Designing a minibinder against proteasome subunit alpha

The target is proteasome subunit alpha from Pseudoalteromonas, possibly just one domain of it. The binder is a 64-residue miniprotein.

Target sequence: MTTIAYHHPTQTICVDSLTSTAKTIVTHHAQKCQPVHDGYVFATGNCAEIYHLLSNWRKNCFEAIECTFLFIDKKDKVYYGEIRHGKRFIEPLEVNWAIGSGANWAIAAMDFGKSAFEAVQYACRRDKSTGGRIHSFCIKSKSKWMKEALAH

Starting binder: QRSGRRFRFTLEFDEGSIEFRFPLDKSDEEIRETVRDILESMGLEPAEFEAQLEEQLRARRAAR

This is the structural model for those sequences.
């Protein structure tokens, strides 16, 4: 369970650190920002579905999984994507948006002028499956993301 | 962004497909660039899909 918020004007992605079922913390933030071929993915879904998406990123042949993701390409463009019934759907994302169990709270917060960080904070208050530390990822600094994810 | 109509089309491969969705206000050139960038990020050769893409863009123009 997760909340991932994208703030388009600042090209910033913020995520919570609560992972999986219940309140068990499995990892803090590296699991939610994952490298793929020529980019990075932030995914929601259960752990098995996310692992399947990441392992098969280049194959485009998926099991009947359901997941939602943000993809950041090598040119710093952001995309919203889904796997539904094993098919991949992709569209450019050029507005504030959010995915995960707390997404509607985060979208509403950003609609009222909050940052991606504040939007995830609000989702933590409203969505019981969102929590822990909030991690911020600036797209302009994406070459450093894995170092930042590991440095804690 | 989750509401409203989108220009949608699917590119087919031997073992899968990708459905693309674009806001209706995207130009043909913006769509071409985005599709090429996405295909490259997946390790696919964009030139192999140009005919499919151009057919979809022609169909969009005909539907206006």
């Amino acid at each position: 369970m997760t909340t991932i918020a994208y703030h388009h004007p600042t090209q910033t992605i913020c995520v919570d650190s609560l992972t999986s079922t219940a309140k068990t913390i499995v990892t803090h933030h590296a699991q939610k920002c994952q490298p793929v071929h020529d980019g990075y993915v932030f995914a929601t879904g259960n752990c098995a579905e996310i692992y399947h998406l990441l392992s098969n990123w280049r194959k485009n042949c998926f099991e009947a999984i359901e997941c939602t993701f943000l993809f950041i390409d090598k040119k710093d463009k952001v995309y919203y994507g889904e796997i539904r019934h094993g098919k991949r759907f992709i569209e450019p994302l050029e507005v504030n948006w959010a995915i995960g169990s707390g997404a509607n709270w985060a979208i509403a917060a950003m609609d009222f002028g909050k940052s991606a960080f504040e939007a995830v904070q609000y989702a933590c208050r409203r969505d019981k499956s969102t929590g822990g530390r909030i991690h911020s990822f600036c797209i302009k600094s994406k070459s450093k993301w894995m170092k930042e994810a590991l440095a804690h | 962004q989750r509401s409203g109509r989108r220009f949608r089309f699917t590119l087919e491969f031997d073992e899968g497909s990708i459905e693309f969705r674009f806001p209706l206000d995207k130009s043909d050139e913006e769509i071409r660039e985005t599709v090429r960038d996405i295909l490259e990020s997946m390790g696919l050769e964009p030139a192999e899909f140009e005919a499919q893409l151009e057919e979809q863009l022609r169909a969009r123009r005909a539907a206006r």

The site centres on the target's strand K87 to L93, along with its nearby strand residues F71, D73, K77 and Y79, and extends to a helix and loop around W57 to N60. At the start, the binder's second strand pairs with target R88 and I90, while its first helix lies against target F71, Y79 and I90.

Every structure and outcome here is a computed prediction, and none is a laboratory measurement. Each variant is compared with the template, meaning the leading design at that point. Replacements always refer to the binder.

1. S17P with K26Y is predicted to stabilize the complex. In a binder loop, K26 forms a salt bridge with target E94, whereas Y26 hydrogen-bonds to target K77 and E94 and lays its ring against P92. In the second strand, P17 turns a marginal contact into packing with target K87 and a backbone hydrogen bond to R88. Either replacement could account for the gain, and both enter the template.

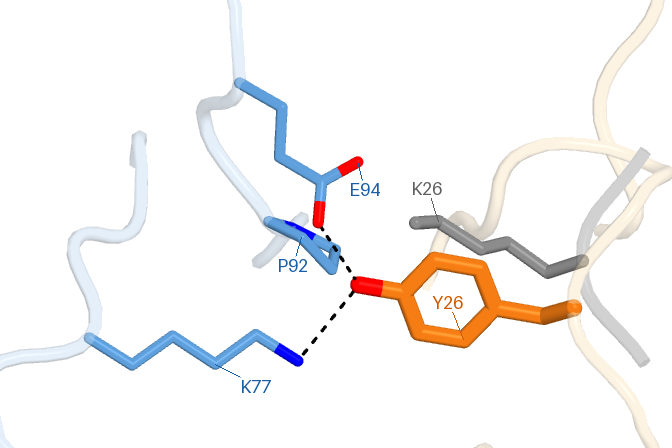
K26Y beside target K77, P92 and E94, with the old side chain gray, the new one orange and target residues blue. In every panel, a dashed line is a polar contact in that particular model; the discussion ignores those that don't recur across predictions.

2. The variant R6D, E19L, R21G, M42Q ranks lower. Binder position 6 loses its salt bridge to target E91, position 19 loses one to K87, and G21 has no side chain to cover F89 and E91. Backbone pairing at 19 and 21 survives, which suggests that side chains add something to it. In the helix, Q42 trades contact with target I90 for a hydrogen bond to R88. The template stays.

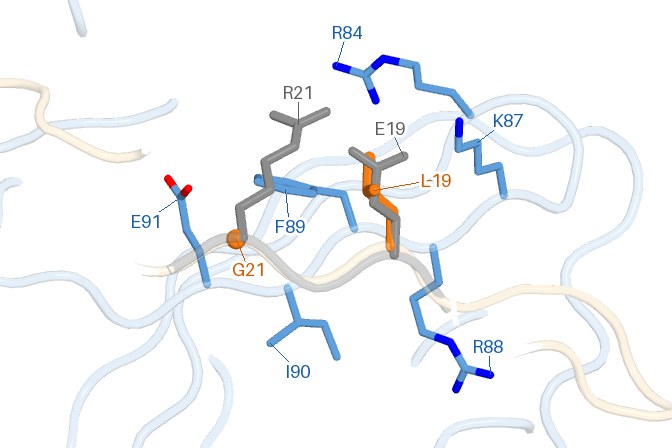
E19L and R21G along target K87 to E91, with R84 also drawn.

3. F13N together with S41L is expected to hurt badly, and the binder can no longer be placed reliably. In the template, F13 in the first strand only grazes target N60. Helix residue S41, however, sits against target F71 and hydrogen-bonds to H37, W57 and R58. Leucine is larger and has no hydroxyl, so it is the likelier cause, though the pair is not separated. Neither is kept.

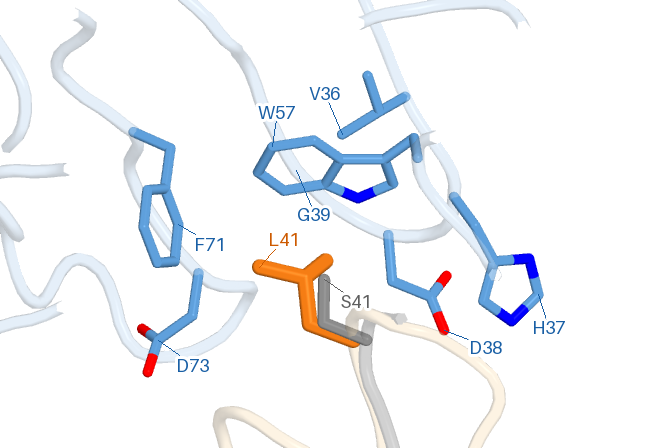
S41L among target H37, D38, W57, F71 and D73.

4. F20Y plus E40K underperforms in silico. Strand position 20 hardly reaches target I90 with either ring, and helix position 40 is peripheral with either charge. Nearby, binder S41 and M42 lose contacts with target W57. A small disturbance of the helix is possible, but the replaced residues' own contacts do not explain the decline. The template is unchanged.

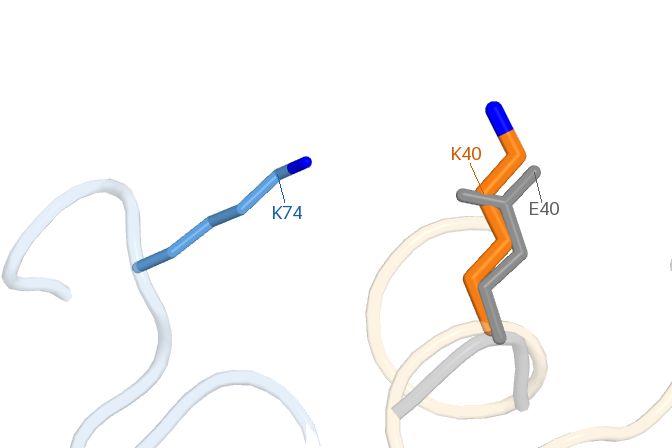
E40K near target K74.

5. D37S leaves the ranking essentially unchanged. In the helix, D37 forms a salt bridge with target K75 but also sits near the like-charged D73. Serine gives up both and hydrogen-bonds to D73, while binder E33 and T34 lose their links to target K75 and K77. Gains and losses appear to cancel, and D37 stays.

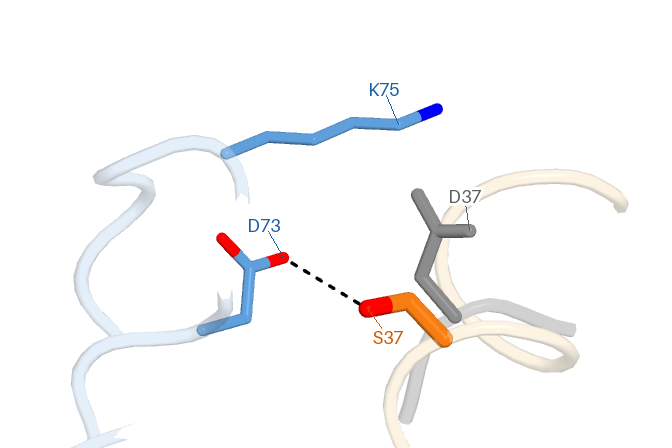
D37S beside target D73 and K75.

6. The combination Q1N, S3L, P17G, I38V ranks higher. In the helix, the smaller V38 keeps isoleucine's contacts with target Y79 and I90. G17 loosens the strand's hold on target K87 and R88, positions 1 and 3 make no lasting contact in this model, and binder F13 returns to target N60. These contacts offer no clear reason for the gain. All four replacements are carried forward.

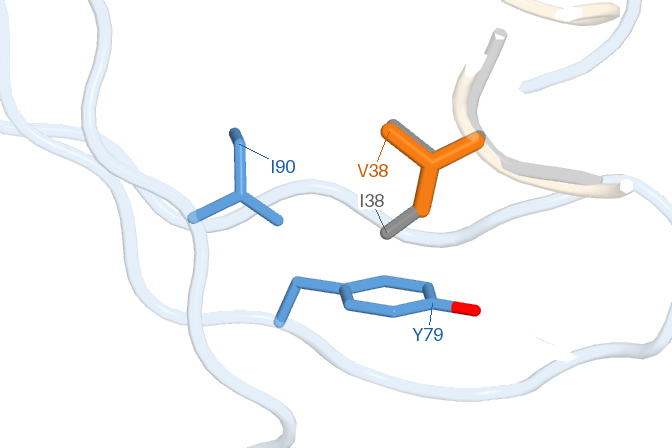
I38V against target Y79 and I90.

7. M42V on its own is expected to help. Methionine at this helix position touches target W57, R88 and I90. Valine lets go of I90, keeps the other two, and reaches N60 through both packing and a backbone hydrogen bond. Binder L44 also settles against target N60, so the end of the helix seems to seat better. V42 joins the template.

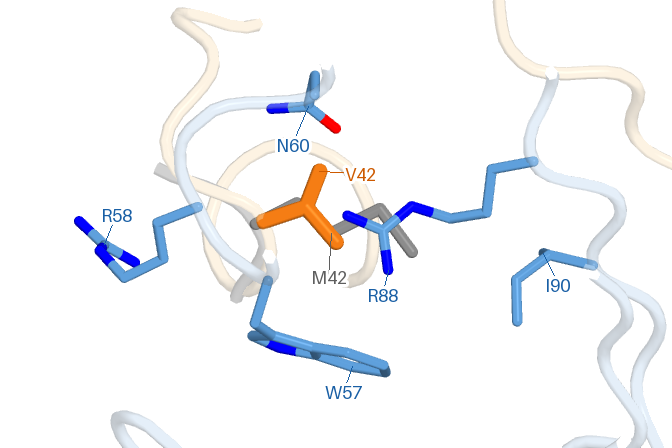
M42V among target W57, R58, N60, R88 and I90.

8. L3I, F20L, D37I and E40R together perform about as well as the template. L3, which in the current template rests on target Y80, E91 and W97, loses those contacts as isoleucine. Position 20 remains marginal. I37 lies against target D73 and K75 with neither charge attraction nor repulsion, and R40 retains the backbone hydrogen bond to target R58. These positions seem tolerant, although opposing effects could be hidden. Nothing is adopted.

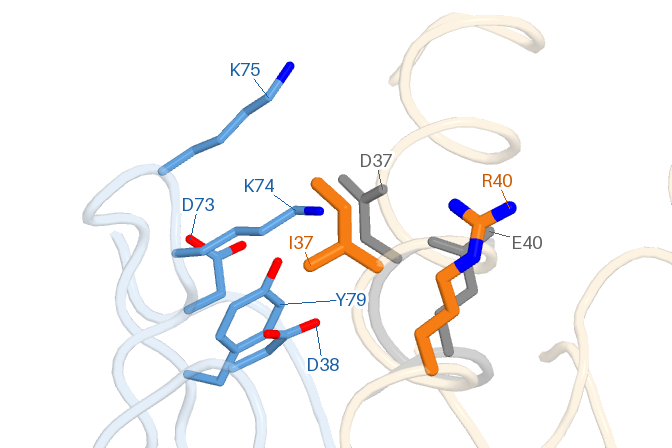
D37I and E40R near target D38, D73, K74, K75 and Y79.

9. S41D with V42E is predicted to destabilize the complex severely. D41 brings a negative charge close to target D38 and D73. E42 gains a salt bridge with target R88 but abandons W57 and N60. Charge repulsion and lost packing plausibly outweigh the new ion pair, and the variant is dropped.

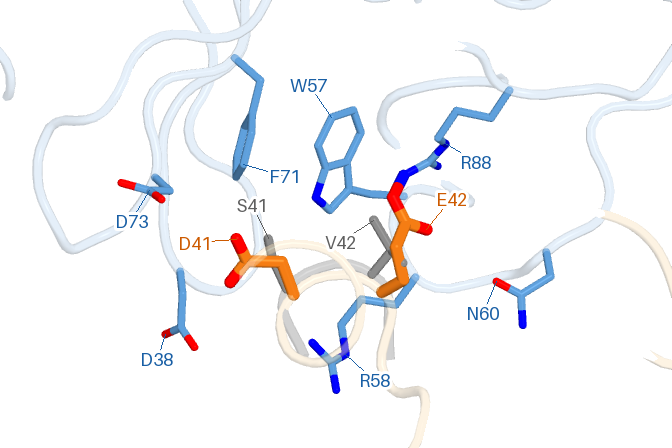
S41D and V42E with target D38, W57, N60, F71, D73 and R88.

10. I18D alone ranks far lower. In the second strand, isoleucine rests against target R88, and aspartate adds a salt bridge to that contact. Yet binder residues 40, 41 and 42 lose their backbone hydrogen bonds to target R58 and N60. The isoleucine may support the neighbouring helix in a way a short, charged side chain cannot. I18 is retained.

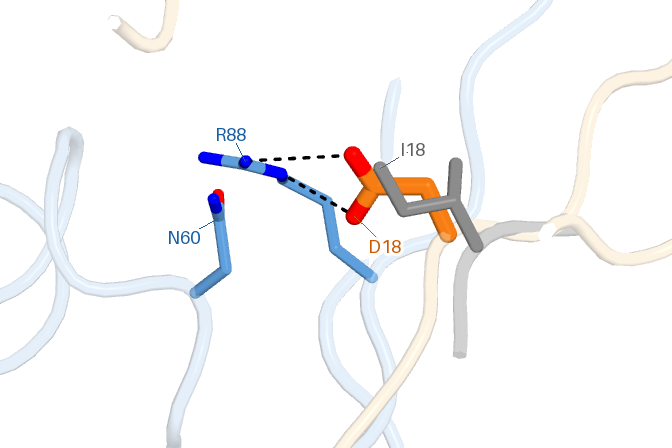
I18D near target N60 and R88.

11. N1Y and E15W make no appreciable difference to the prediction. Both exchange faint loop contacts for closer ones: Y1 meets target W97, while W15 touches target C61 and hydrogen-bonds to the backbone of K59. Extra contact at the rim need not improve a design, and the template stands.

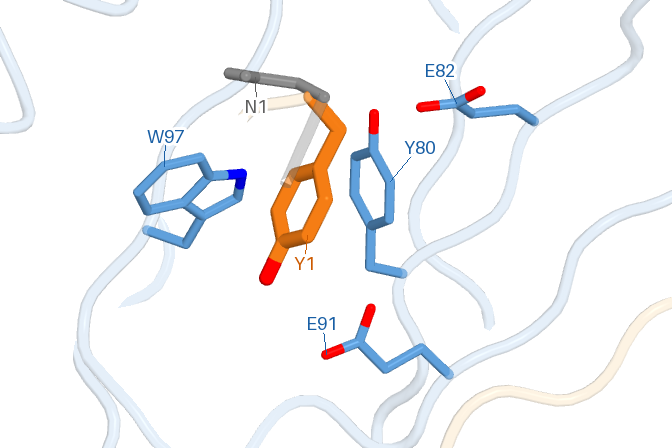
N1Y near target Y80, E82, E91 and W97.

12. The set F7L, T10V, Y26A, E40R is expected to hurt. First-strand positions 7 and 10 have little or no target contact, and R40 keeps its backbone bond to target R58, as in variant 8. Alanine at 26 removes the tyrosine's interactions with target K77, P92 and E94. That is the most evident loss, though effects on the binder's own fold cannot be excluded. The set is discarded.

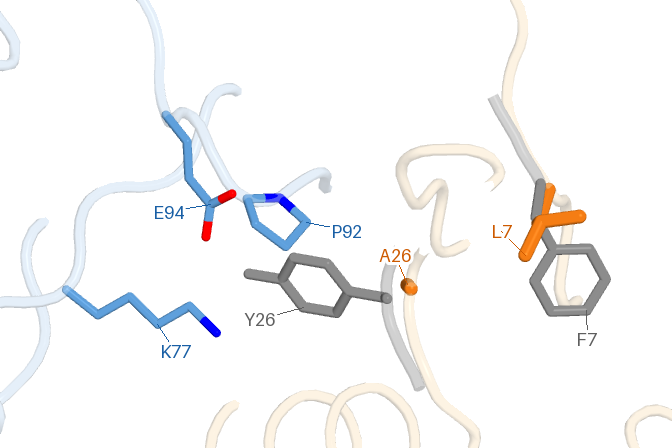
Y26A and F7L, with target K77, P92 and E94.

13. With N1Q, F13M, R21M and E40D, the design underperforms in silico. M13 loses target N60, and M21 keeps its strand pairing but no longer covers target F89. D40 gains a salt bridge to target K74 while approaching the like-charged D38. Q1 touches target E91, as binder R6 loses packing there. Several small losses may add up, and none of these replacements is kept.

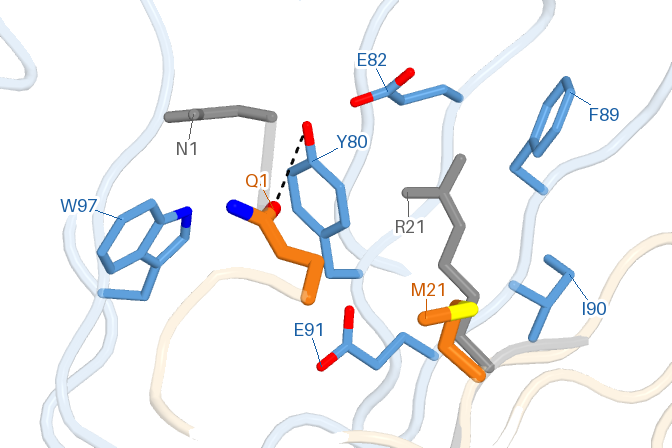
R21M and N1Q near target Y80, F89, I90, E91 and W97.

14. P23H paired with S41R ranks much lower. Loop position 23 has little target contact either way. R41 forms a salt bridge with target D73 but lies close to the positive K75 and loses the backbone bond to R58. The binder shifts, breaking the links from its R6 to target E91 and its Y26 to target K77. Arginine is probably too large for this spot, and the template is retained.

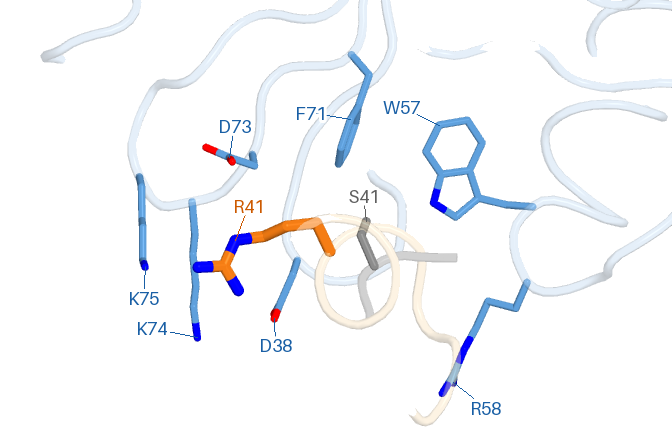
S41R among target W57, R58, F71, D73 and K75.

15. V42Y is predicted to be roughly neutral. Tyrosine keeps target W57 and R88 but loses N60, while binder S41 regains a hydrogen bond to target W57. Position 42 evidently has room for a ring, so small size alone is unlikely to explain valine's advantage over methionine. V42 remains.

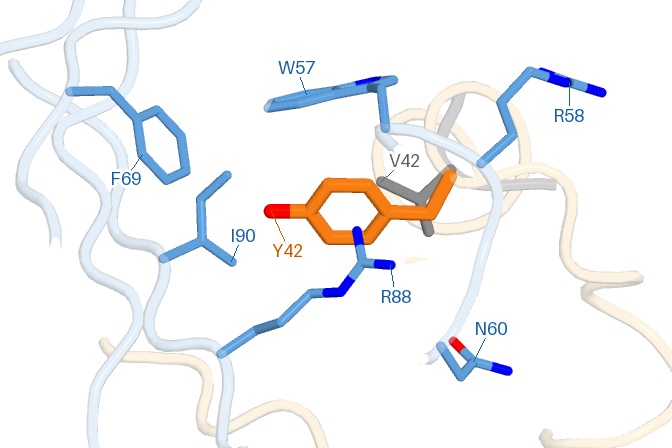
V42Y among target W57, N60, F69, R88 and I90.

16. The variant L3Y, T10N, E33D, L44E is predicted to destabilize the complex. Y3 leaves target Y80, E91 and W97 for V95, and the shorter D33 in the helix loses the salt bridge to target K75. N10 gains a hydrogen bond to target K87, and E44 swaps packing with target N60 for a hydrogen bond. The new polar contacts apparently fail to cover the losses, so the template stays.

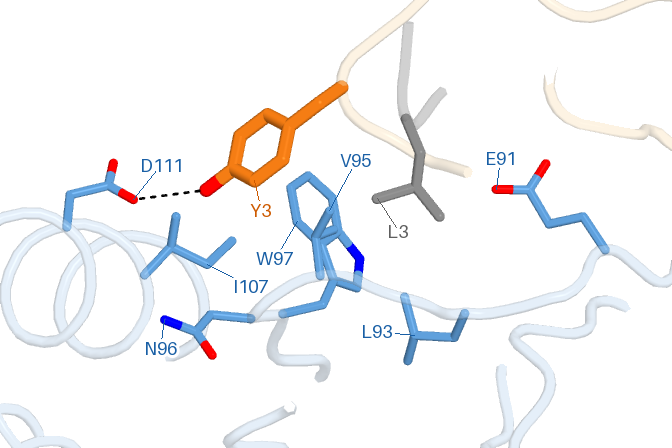
L3Y near target E91, L93, V95 and W97.

17. I18V with E19K falls far down the ranking. Both strand positions lose steady contact with the target, the backbone pairing from 19 and 21 to target R88 and I90 disappears, and the binder moves. Lysine may be repelled by target K87 and R88, or valine may fill position 18 less well. Neither is adopted.

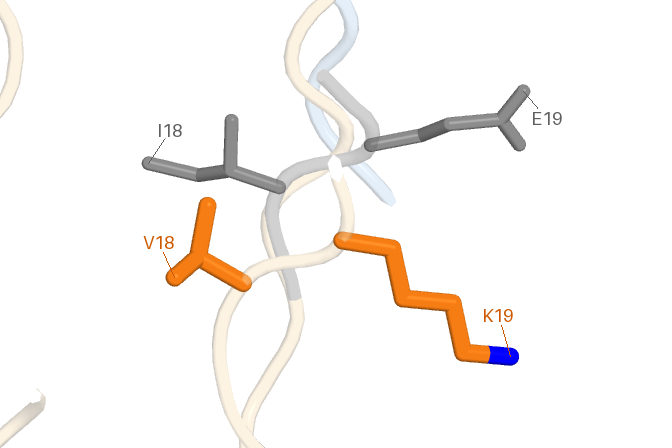
E19K and I18V, with the old binder overlaid on the new pose and no target residue near enough to draw.

The best design overall is variant 7, which ranks far higher than the start and has a confidently predicted interface. Its net replacements are Q1N, S3L, S17G, K26Y, I38V and M42V.

Final binder: NRLGRRFRFTLEFDEGGIEFRFPLDYSDEEIRETVRDVLESVGLEPAEFEAQLEEQLRARRAAR

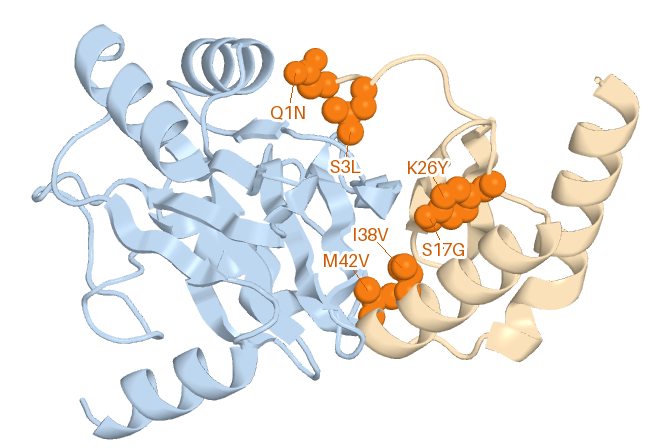
The final complex, with the target pale blue, the binder pale orange and side chains that differ from the start as orange spheres.

Against this target, the predictions favor a binder strand paired with target R88 and I90. Along that strand they prefer isoleucine at 18, and glutamate at 19 and arginine at 21 covering target F89. In the loops, they favor tyrosine at 26 for target K77, P92 and E94, and arginine at 6 opposite target E91.

On the binder helix, the predictions favor a nonpolar residue at 38 against target Y79 and I90, a small serine at 41 beside target F71, and valine or tyrosine at 42 against target W57 and R88. Position 37 appears permissive. Many of these preferences come from grouped replacements and remain inferences.

The predictions argue against bulk or charge at 41, aspartate at 18, glutamate at 42 and lysine at 19. They also warn against adding a salt bridge at the expense of existing packing or backbone hydrogen bonds.